The surface that this antibody Fv covers is made mostly of loops, with a few strand residues among them, and mixes hydrophobic patches with histidines, lysines and aspartates. It belongs to a CENP-V/GFA domain-containing protein from Aspergillaceae.

Target sequence: MENSASYEGSCHCGQVKYTVRISPPISEQTVMQCNCSICYINGYLMIYPKTADVTFHHADDAVKEYRFASKNVPHYFCTNCGTSVYGKADIPDKRHIMAVNVRTLSGIDLKTLKIHEHDGRGDVKV

Starting Fv: VH: QVQLQESGPGLVKPSQTLSLTCSFSGFSLSTGDVGVGWIRQPSGKGLEWLAHIRSSGGKRYNPSLKSRLTISKDTSKNQVSLKITSVTAADTAVYFCAHIGLITFEIPYWGQGTLVTVSS VL: DIQMTQSTSSLSASVGDRVTITCRASQSIDYFLNWYQQKPGKAVKLLIYYTDYLKSGVPSRFSGSGSGTDYTLTISSLQQEDFATYFCQQYWSNAYTFGQGTKLEIK

This is the structural model for those sequences.
Amino acid sequence: MENSASYEGSCHCGQVKYTVRISPPISEQTVMQCNCSICYINGYLMIYPKTADVTFHHADDAVKEYRFASKNVPHYFCTNCGTSVYGKADIPDKRHIMAVNVRTLSGIDLKTLKIHEHDGRGDVKV
Amino acid sequence: QVQLQESGPGLVKPSQTLSLTCSFSGFSLSTGDVGVGWIRQPSGKGLEWLAHIRSSGGKRYNPSLKSRLTISKDTSKNQVSLKITSVTAADTAVYFCAHIGLITFEIPYWGQGTLVTVSS
Amino acid sequence: DIQMTQSTSSLSASVGDRVTITCRASQSIDYFLNWYQQKPGKAVKLLIYYTDYLKSGVPSRFSGSGSGTDYTLTISSLQQEDFATYFCQQYWSNAYTFGQGTKLEIK
């Protein structure tokens, strides 16, 4: 039995747009808040759909990637407004993994989210 | 070519400290986002994760055992050590060391395990 | 802690059978679920990571599926060498937890 919902994602200026299917719907699951430096600074609230369930509706150059430490996890932001939108895993055998910033999704009441506080400090060298 | 080998005392008396060493080859803990961890299995029972340490030096401990556990690494020797203080019969188990994977945190390579018995 | 439950502790089957082993998490884990095989006297072997990706060298008769809280390991045509104990493991949280195992026995 598949239980899912689709969500529209956007940066602040609207240049970056995407659609994501999330199973189960966000209201029925726990969203990850990591305290590592990139997640803390950029305000990521993360959920992990399969990459195949994300459809991009923006040009390739609407986003730019940022990599650090081992450089295996590009973090994407809008080239115009700087909004941190999503991240990918750029490792053989792991490119199916994607992280979406829930803050960029329409119709989400952040106050109602179930949050898991994840301690990511010290997991990678910067 | 990744290999891990546990070494430990075999027999430990109650209240003593159990010390285990994992020697590994085929990867290094000086770079990357990998780790080495310890998992145990009491006879006829399930697997219990104890701790791991990453190349960054970051450590994680099973919260139910944290006060008794110490993990450390010696990167130049390709070794990881685990100490468990104040052991009881409940600590009798096969102890495995294992490679902790990147991002998906899978455990792709395990040692053969070493039996530790806590008995007076 | 996220509890992982394998409701079946022991399962009897014959060579050639299709076998399904289930695993339930106490909360949603976003596909962060691995499957392992354990045989007596052998190193534990990773079979499947991230719900449905086969580790290199694992036969294609093994497959995984699931989402949210409910995950499944399937062996499409059981072989003699597949009789073993199978564990699921979540890693969504930093406190890794395993299911208690399902022992697959020859009928």

HC and LC mark the binder's heavy and light chains, each numbered sequentially, and residues without a prefix belong to the target. All structures and changes in binding here come from prediction, not measurement.

The first design is LC F32Y+Y53N+S93R. At the start, LC F32 rests on Y48, LC Y53 lies against H96, and LC S93 grazes H116. The design underperforms badly in silico and is dropped. It has no reliable pose, so contacts cannot explain the loss, and no single edit can be blamed.

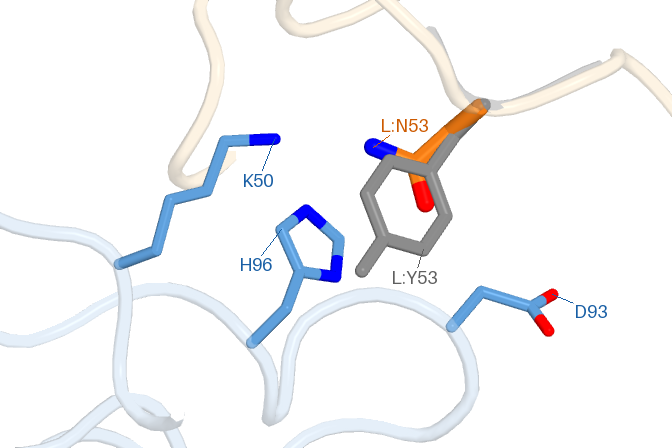
LC Y53N is laid onto the earlier pose, with the old side chain gray, the new one orange, and target K50, D93 and H96 blue. Dashes in these pictures mark polar contacts in a single prediction; the text counts only contacts that most of the models share.

HC T104V changes a CDR-H3 threonine that touches and hydrogen-bonds to K94. It outperforms the start in silico and is kept. Valine gives up the hydrogen bond but still packs against K94, while LC S28 gains a bond to T30. A nonpolar group probably suits the lysine's hydrocarbon stem better than a hydroxyl does.

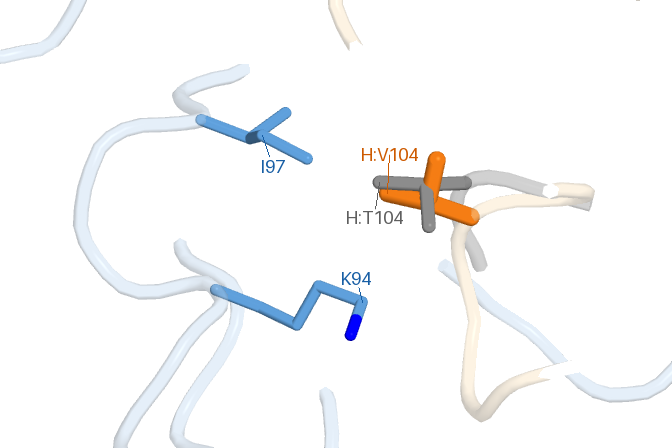
HC T104V is shown with K94 and I97.

HC G101E replaces a CDR-H3 glycine that has no steady target contact. In silico it outperforms the best design so far and is carried forward. Glutamate makes no steady contact either, so the effect is probably indirect, perhaps through loop shape. Elsewhere, HC R54 regains a salt bridge with D123, and HC E106 no longer sits near the like-charged D93.

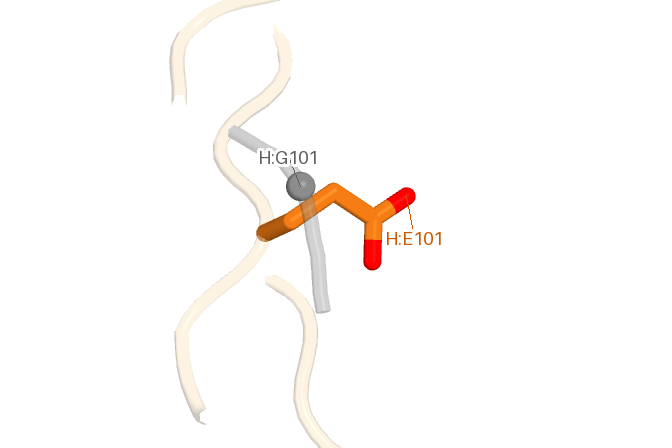
HC G101E is shown with no target residue close enough to draw.

HC I103L alters the CDR-H3 residue lying against V73 and I91. This design underperforms, so isoleucine stays. Leucine reaches the same partners, but HC D33 loses its hydrogen bond to S70, suggesting that side-chain branching affects how neighbouring loops settle.

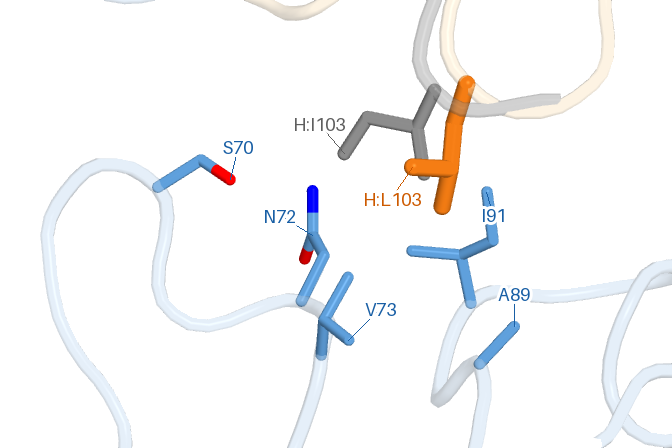
HC I103L is shown among S70, N72, V73, A89 and I91.

In CDR-L1, LC Y31Q replaces a ring that rests on P49 and K50. It underperforms by a wide margin and is discarded. Glutamine only brushes S23, and LC S28 loses its bonds to T30. The broad ring probably covers the proline and lysine stem as a flexible amide cannot.

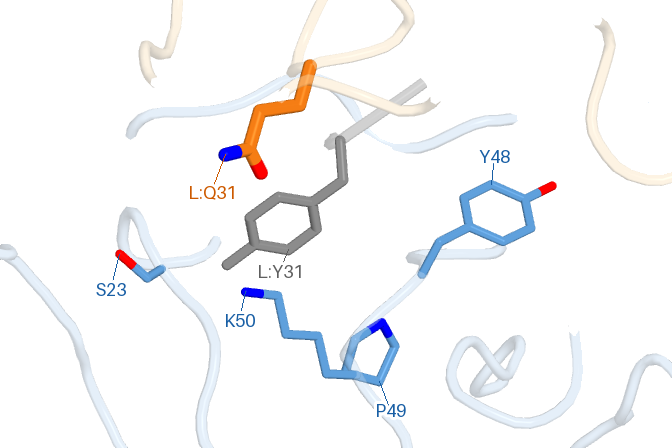
LC Y31Q appears with S23, Y48, P49 and K50.

LC N94D edits a CDR-L3 asparagine that touches H118 and hydrogen-bonds to the D119 backbone. The result underperforms in silico and is not kept. Aspartate bonds to H118 instead, and HC R60 loses a salt bridge with D119. Trading a hydrogen-bond donor for a negative charge near an acidic loop is the likely cost.

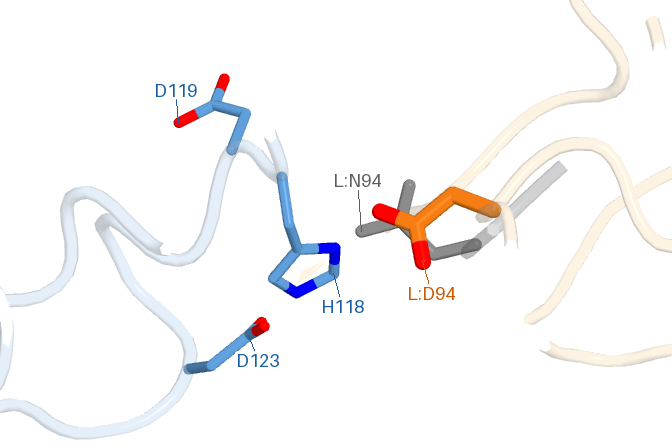
LC N94D appears with H118, D119 and D123.

LC D30A shortens a CDR-L1 aspartate that lies against Y48 and bonds to its backbone. Alanine outperforms it in silico and is kept. The packing survives without the hydrogen bond, and LC Y50 regains contact with K50. A small nonpolar group may avoid the cost of stripping water from a carboxylate.

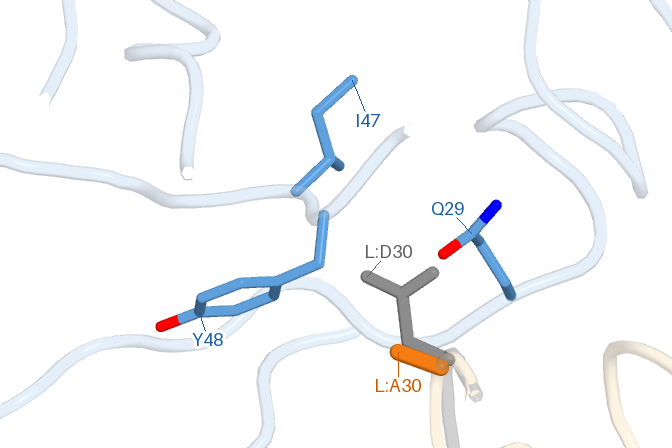
LC D30A is shown beside Q29, I47 and Y48.

HC E106D + LC Y49E+N94D changes, respectively, a salt-bridge partner of K94, a framework tyrosine touching K94 and the D93 backbone, and the asparagine beside H118 and D119. The design draws level with the best design so far, which stays. HC D106 and LC E49 both pair with K94, and LC D94 bonds to H118. The added salt bridge may offset LC N94D, which underperforms alone, but the effects cannot be separated.

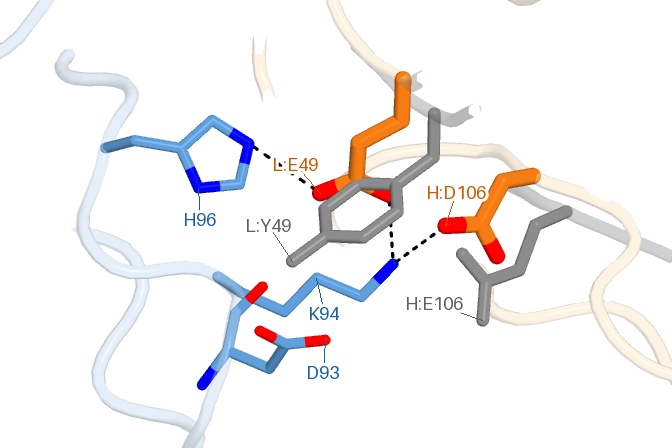
LC Y49E and HC E106D are shown with D93, K94 and H96.

HC R54L removes a CDR-H2 arginine that holds D123 through a salt bridge, packing and a backbone hydrogen bond. Predicted binding is about unchanged, and arginine is retained. Leucine hardly reaches G122 and D123, so the lost contacts may be worth little overall, as is common where water competes for charges.

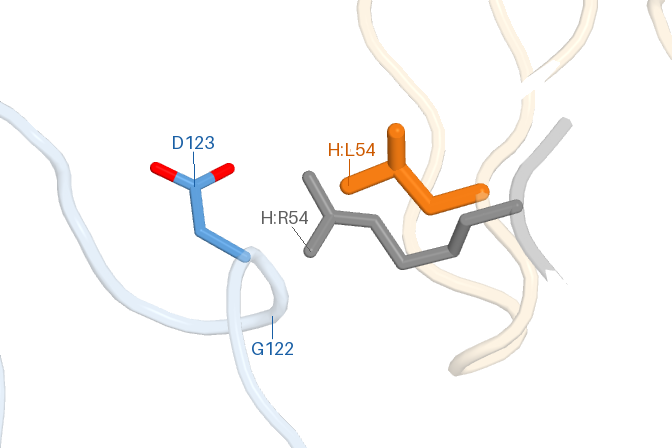
HC R54L appears beside G122 and D123.

HC I103M changes the isoleucine against V73 and I91. It underperforms in silico and is set aside. Methionine keeps both partners and adds A89, but light-chain contacts with Y48 and H116 are lost. As with leucine, the compact, beta-branched shape of isoleucine seems to fit better.

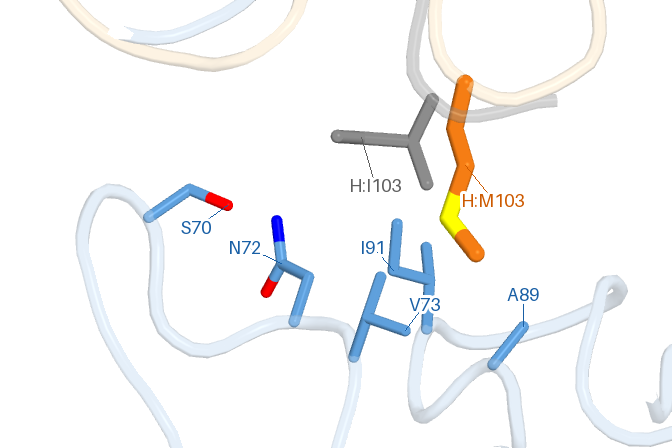
HC I103M is shown among S70, N72, V73, A89 and I91.

LC W92F shrinks a CDR-L3 tryptophan that covers T30, M32, Y48 and H116 and hydrogen-bonds to T30 and, through its backbone, H116. The two perform alike in silico, so tryptophan stays. Phenylalanine still packs against T30, M32 and H116, which suggests that a single ring is enough.

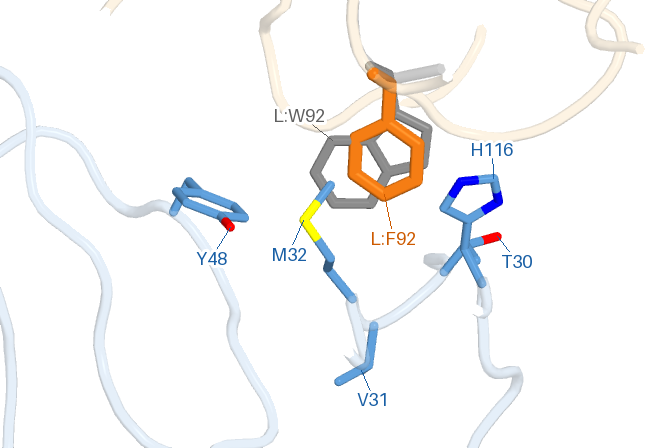
LC W92F appears with T30, V31, M32, Y48 and H116.

LC F32T replaces the CDR-L1 ring resting on Y48. The design underperforms heavily and is dropped. Threonine finds no steady partner, LC A30 leaves Y48, and LC S28 loses its bonds to T30. The ring probably seats this whole loop.

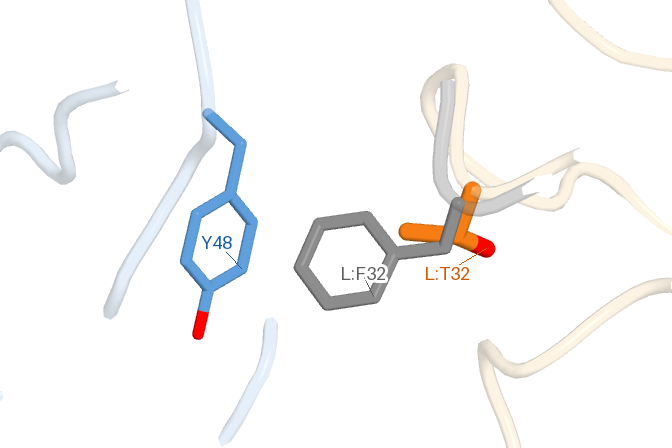
LC F32T is shown with Y48.

HC V104T restores threonine where valine now touches K94 and I97. The reversal underperforms, and valine remains. Threonine touches both residues too, although LC Y49 loses its packing against K94. Since the two side chains are so similar in shape, this again points to a nonpolar preference.

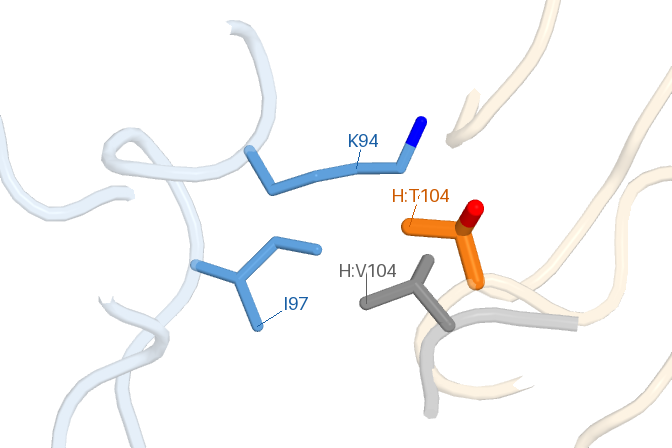
HC V104T is shown with K94 and I97.

In LC S28Q+F32Y+S93R, the old residues respectively touch Q29 and bond to T30, rest on Y48, and graze H116. In silico this design greatly underperforms and is discarded. No dependable pose emerges to explain why. It shares LC F32Y+S93R with the first design, which casts suspicion on that pair without isolating either edit.

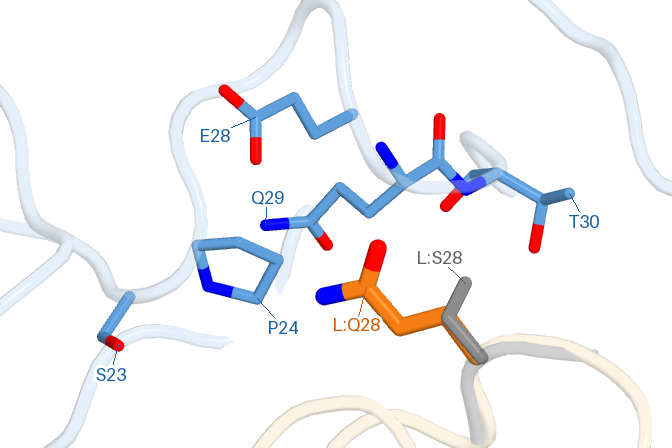
LC S28Q is laid onto the earlier pose near S23, P24, E28, Q29 and T30.

HC R60H+I103F + LC S93Y alters the CDR-H2 arginine holding D119 and D123, the isoleucine on V73 and I91, and the serine near H116. It underperforms by a large margin, and none of its edits is kept. The pose shifts: HC H60 scarcely reaches D123, HC F103 meets Y48, A89 and I97, and LC Y93 skims H116 and E117. Lost charge pairing and added bulk could both contribute.

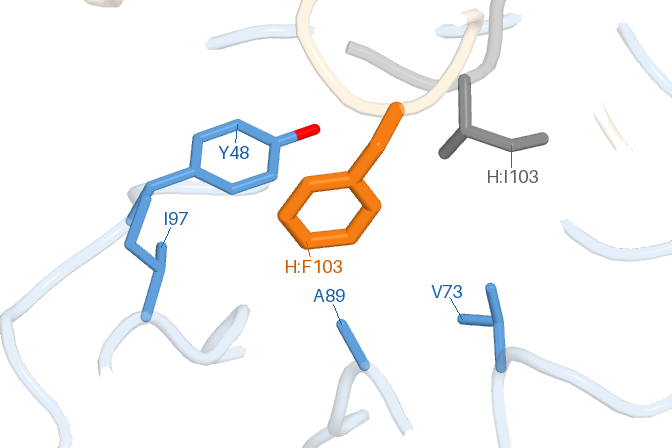
HC I103F is shown with Y48, V73, A89 and I97, with the old binder laid onto the new pose.

HC F105Y + LC T51A+W92Y changes two residues without steady target contacts, along with the tryptophan over T30, M32, Y48 and H116. The combination outperforms the best design so far in silico, and all three edits are kept. LC Y92 bonds to T30 and packs against M32 and H116, while the other two still make no steady contact. Tyrosine may usefully combine a smaller ring with a hydrogen bond, but the credit belongs to the set.

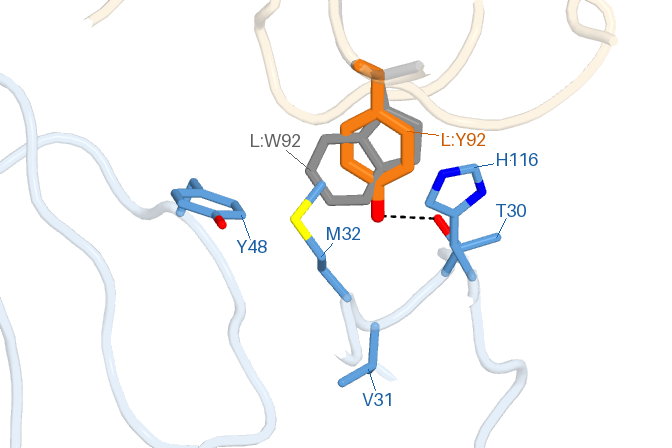
LC W92Y appears with T30, V31, M32, Y48 and H116.

LC Y50D+Y53W+Y92L replaces three tyrosines: the first on K50 and I97, the second on H96, and the third on T30, M32 and H116. This design underperforms severely and is rejected. LC D50 leaves K50 for polar bonds with K94 and H96, LC W53 stays on H96, and LC L92 loses the bond to T30. The new salt bridge apparently cannot repay the loss of two rings and of CDR-L1 contacts.

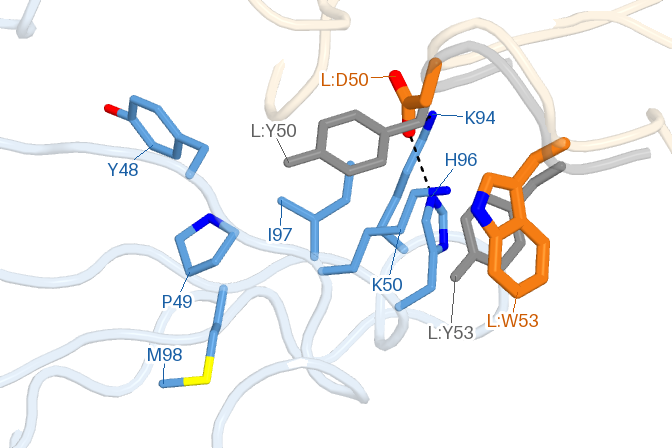
LC Y50D+Y53W is shown with nearby residues including K50, K94, H96 and I97.

The best design overall carries HC G101E+T104V+F105Y and LC D30A+T51A+W92Y. It far outperforms the start in silico, and its interface is predicted with confidence.

Its sequence: VH: QVQLQESGPGLVKPSQTLSLTCSFSGFSLSTGDVGVGWIRQPSGKGLEWLAHIRSSGGKRYNPSLKSRLTISKDTSKNQVSLKITSVTAADTAVYFCAHIELIVYEIPYWGQGTLVTVSS VL: DIQMTQSTSSLSASVGDRVTITCRASQSIAYFLNWYQQKPGKAVKLLIYYADYLKSGVPSRFSGSGSGTDYTLTISSLQQEDFATYFCQQYYSNAYTFGQGTKLEIK

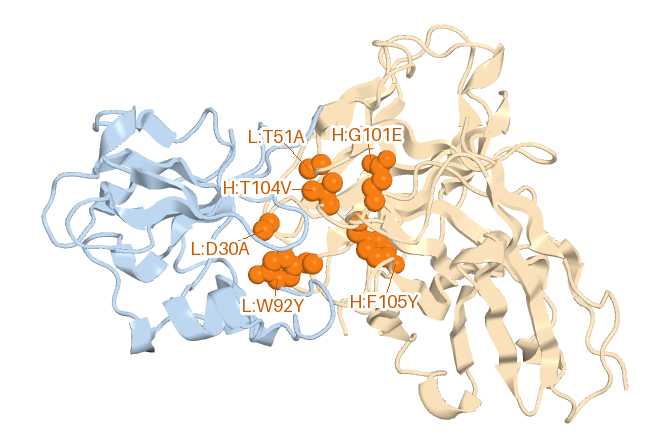
The whole complex shows the target in pale blue, the binder in pale orange, and the side chains that differ from the start as orange spheres.

Against this target, the predictions favor an aromatic light-chain surface: LC F32 on Y48, LC Y31 on K50, and a ring at LC 92 over M32 and H116. LC Y50 and LC Y53 extend that surface to I97 and H96, although neither is tested alone. Compact nonpolar residues complete the fit, with LC A30 on Y48, HC I103 on I91, and HC V104 on K94 and I97.

Around this packing, the best model pairs HC R60 with D119 and D123 and HC E106 with K94, while LC S28 bonds to T30 and the neutral LC N94 to the D119 backbone. Glutamate is favored over glycine at HC 101 despite having no direct partner. The predictions argue against swapping the CDR-L1 rings for smaller polar residues, reshaping HC I103, returning threonine to HC 104, adding LC N94D on its own, or assuming that an extra salt bridge improves a design.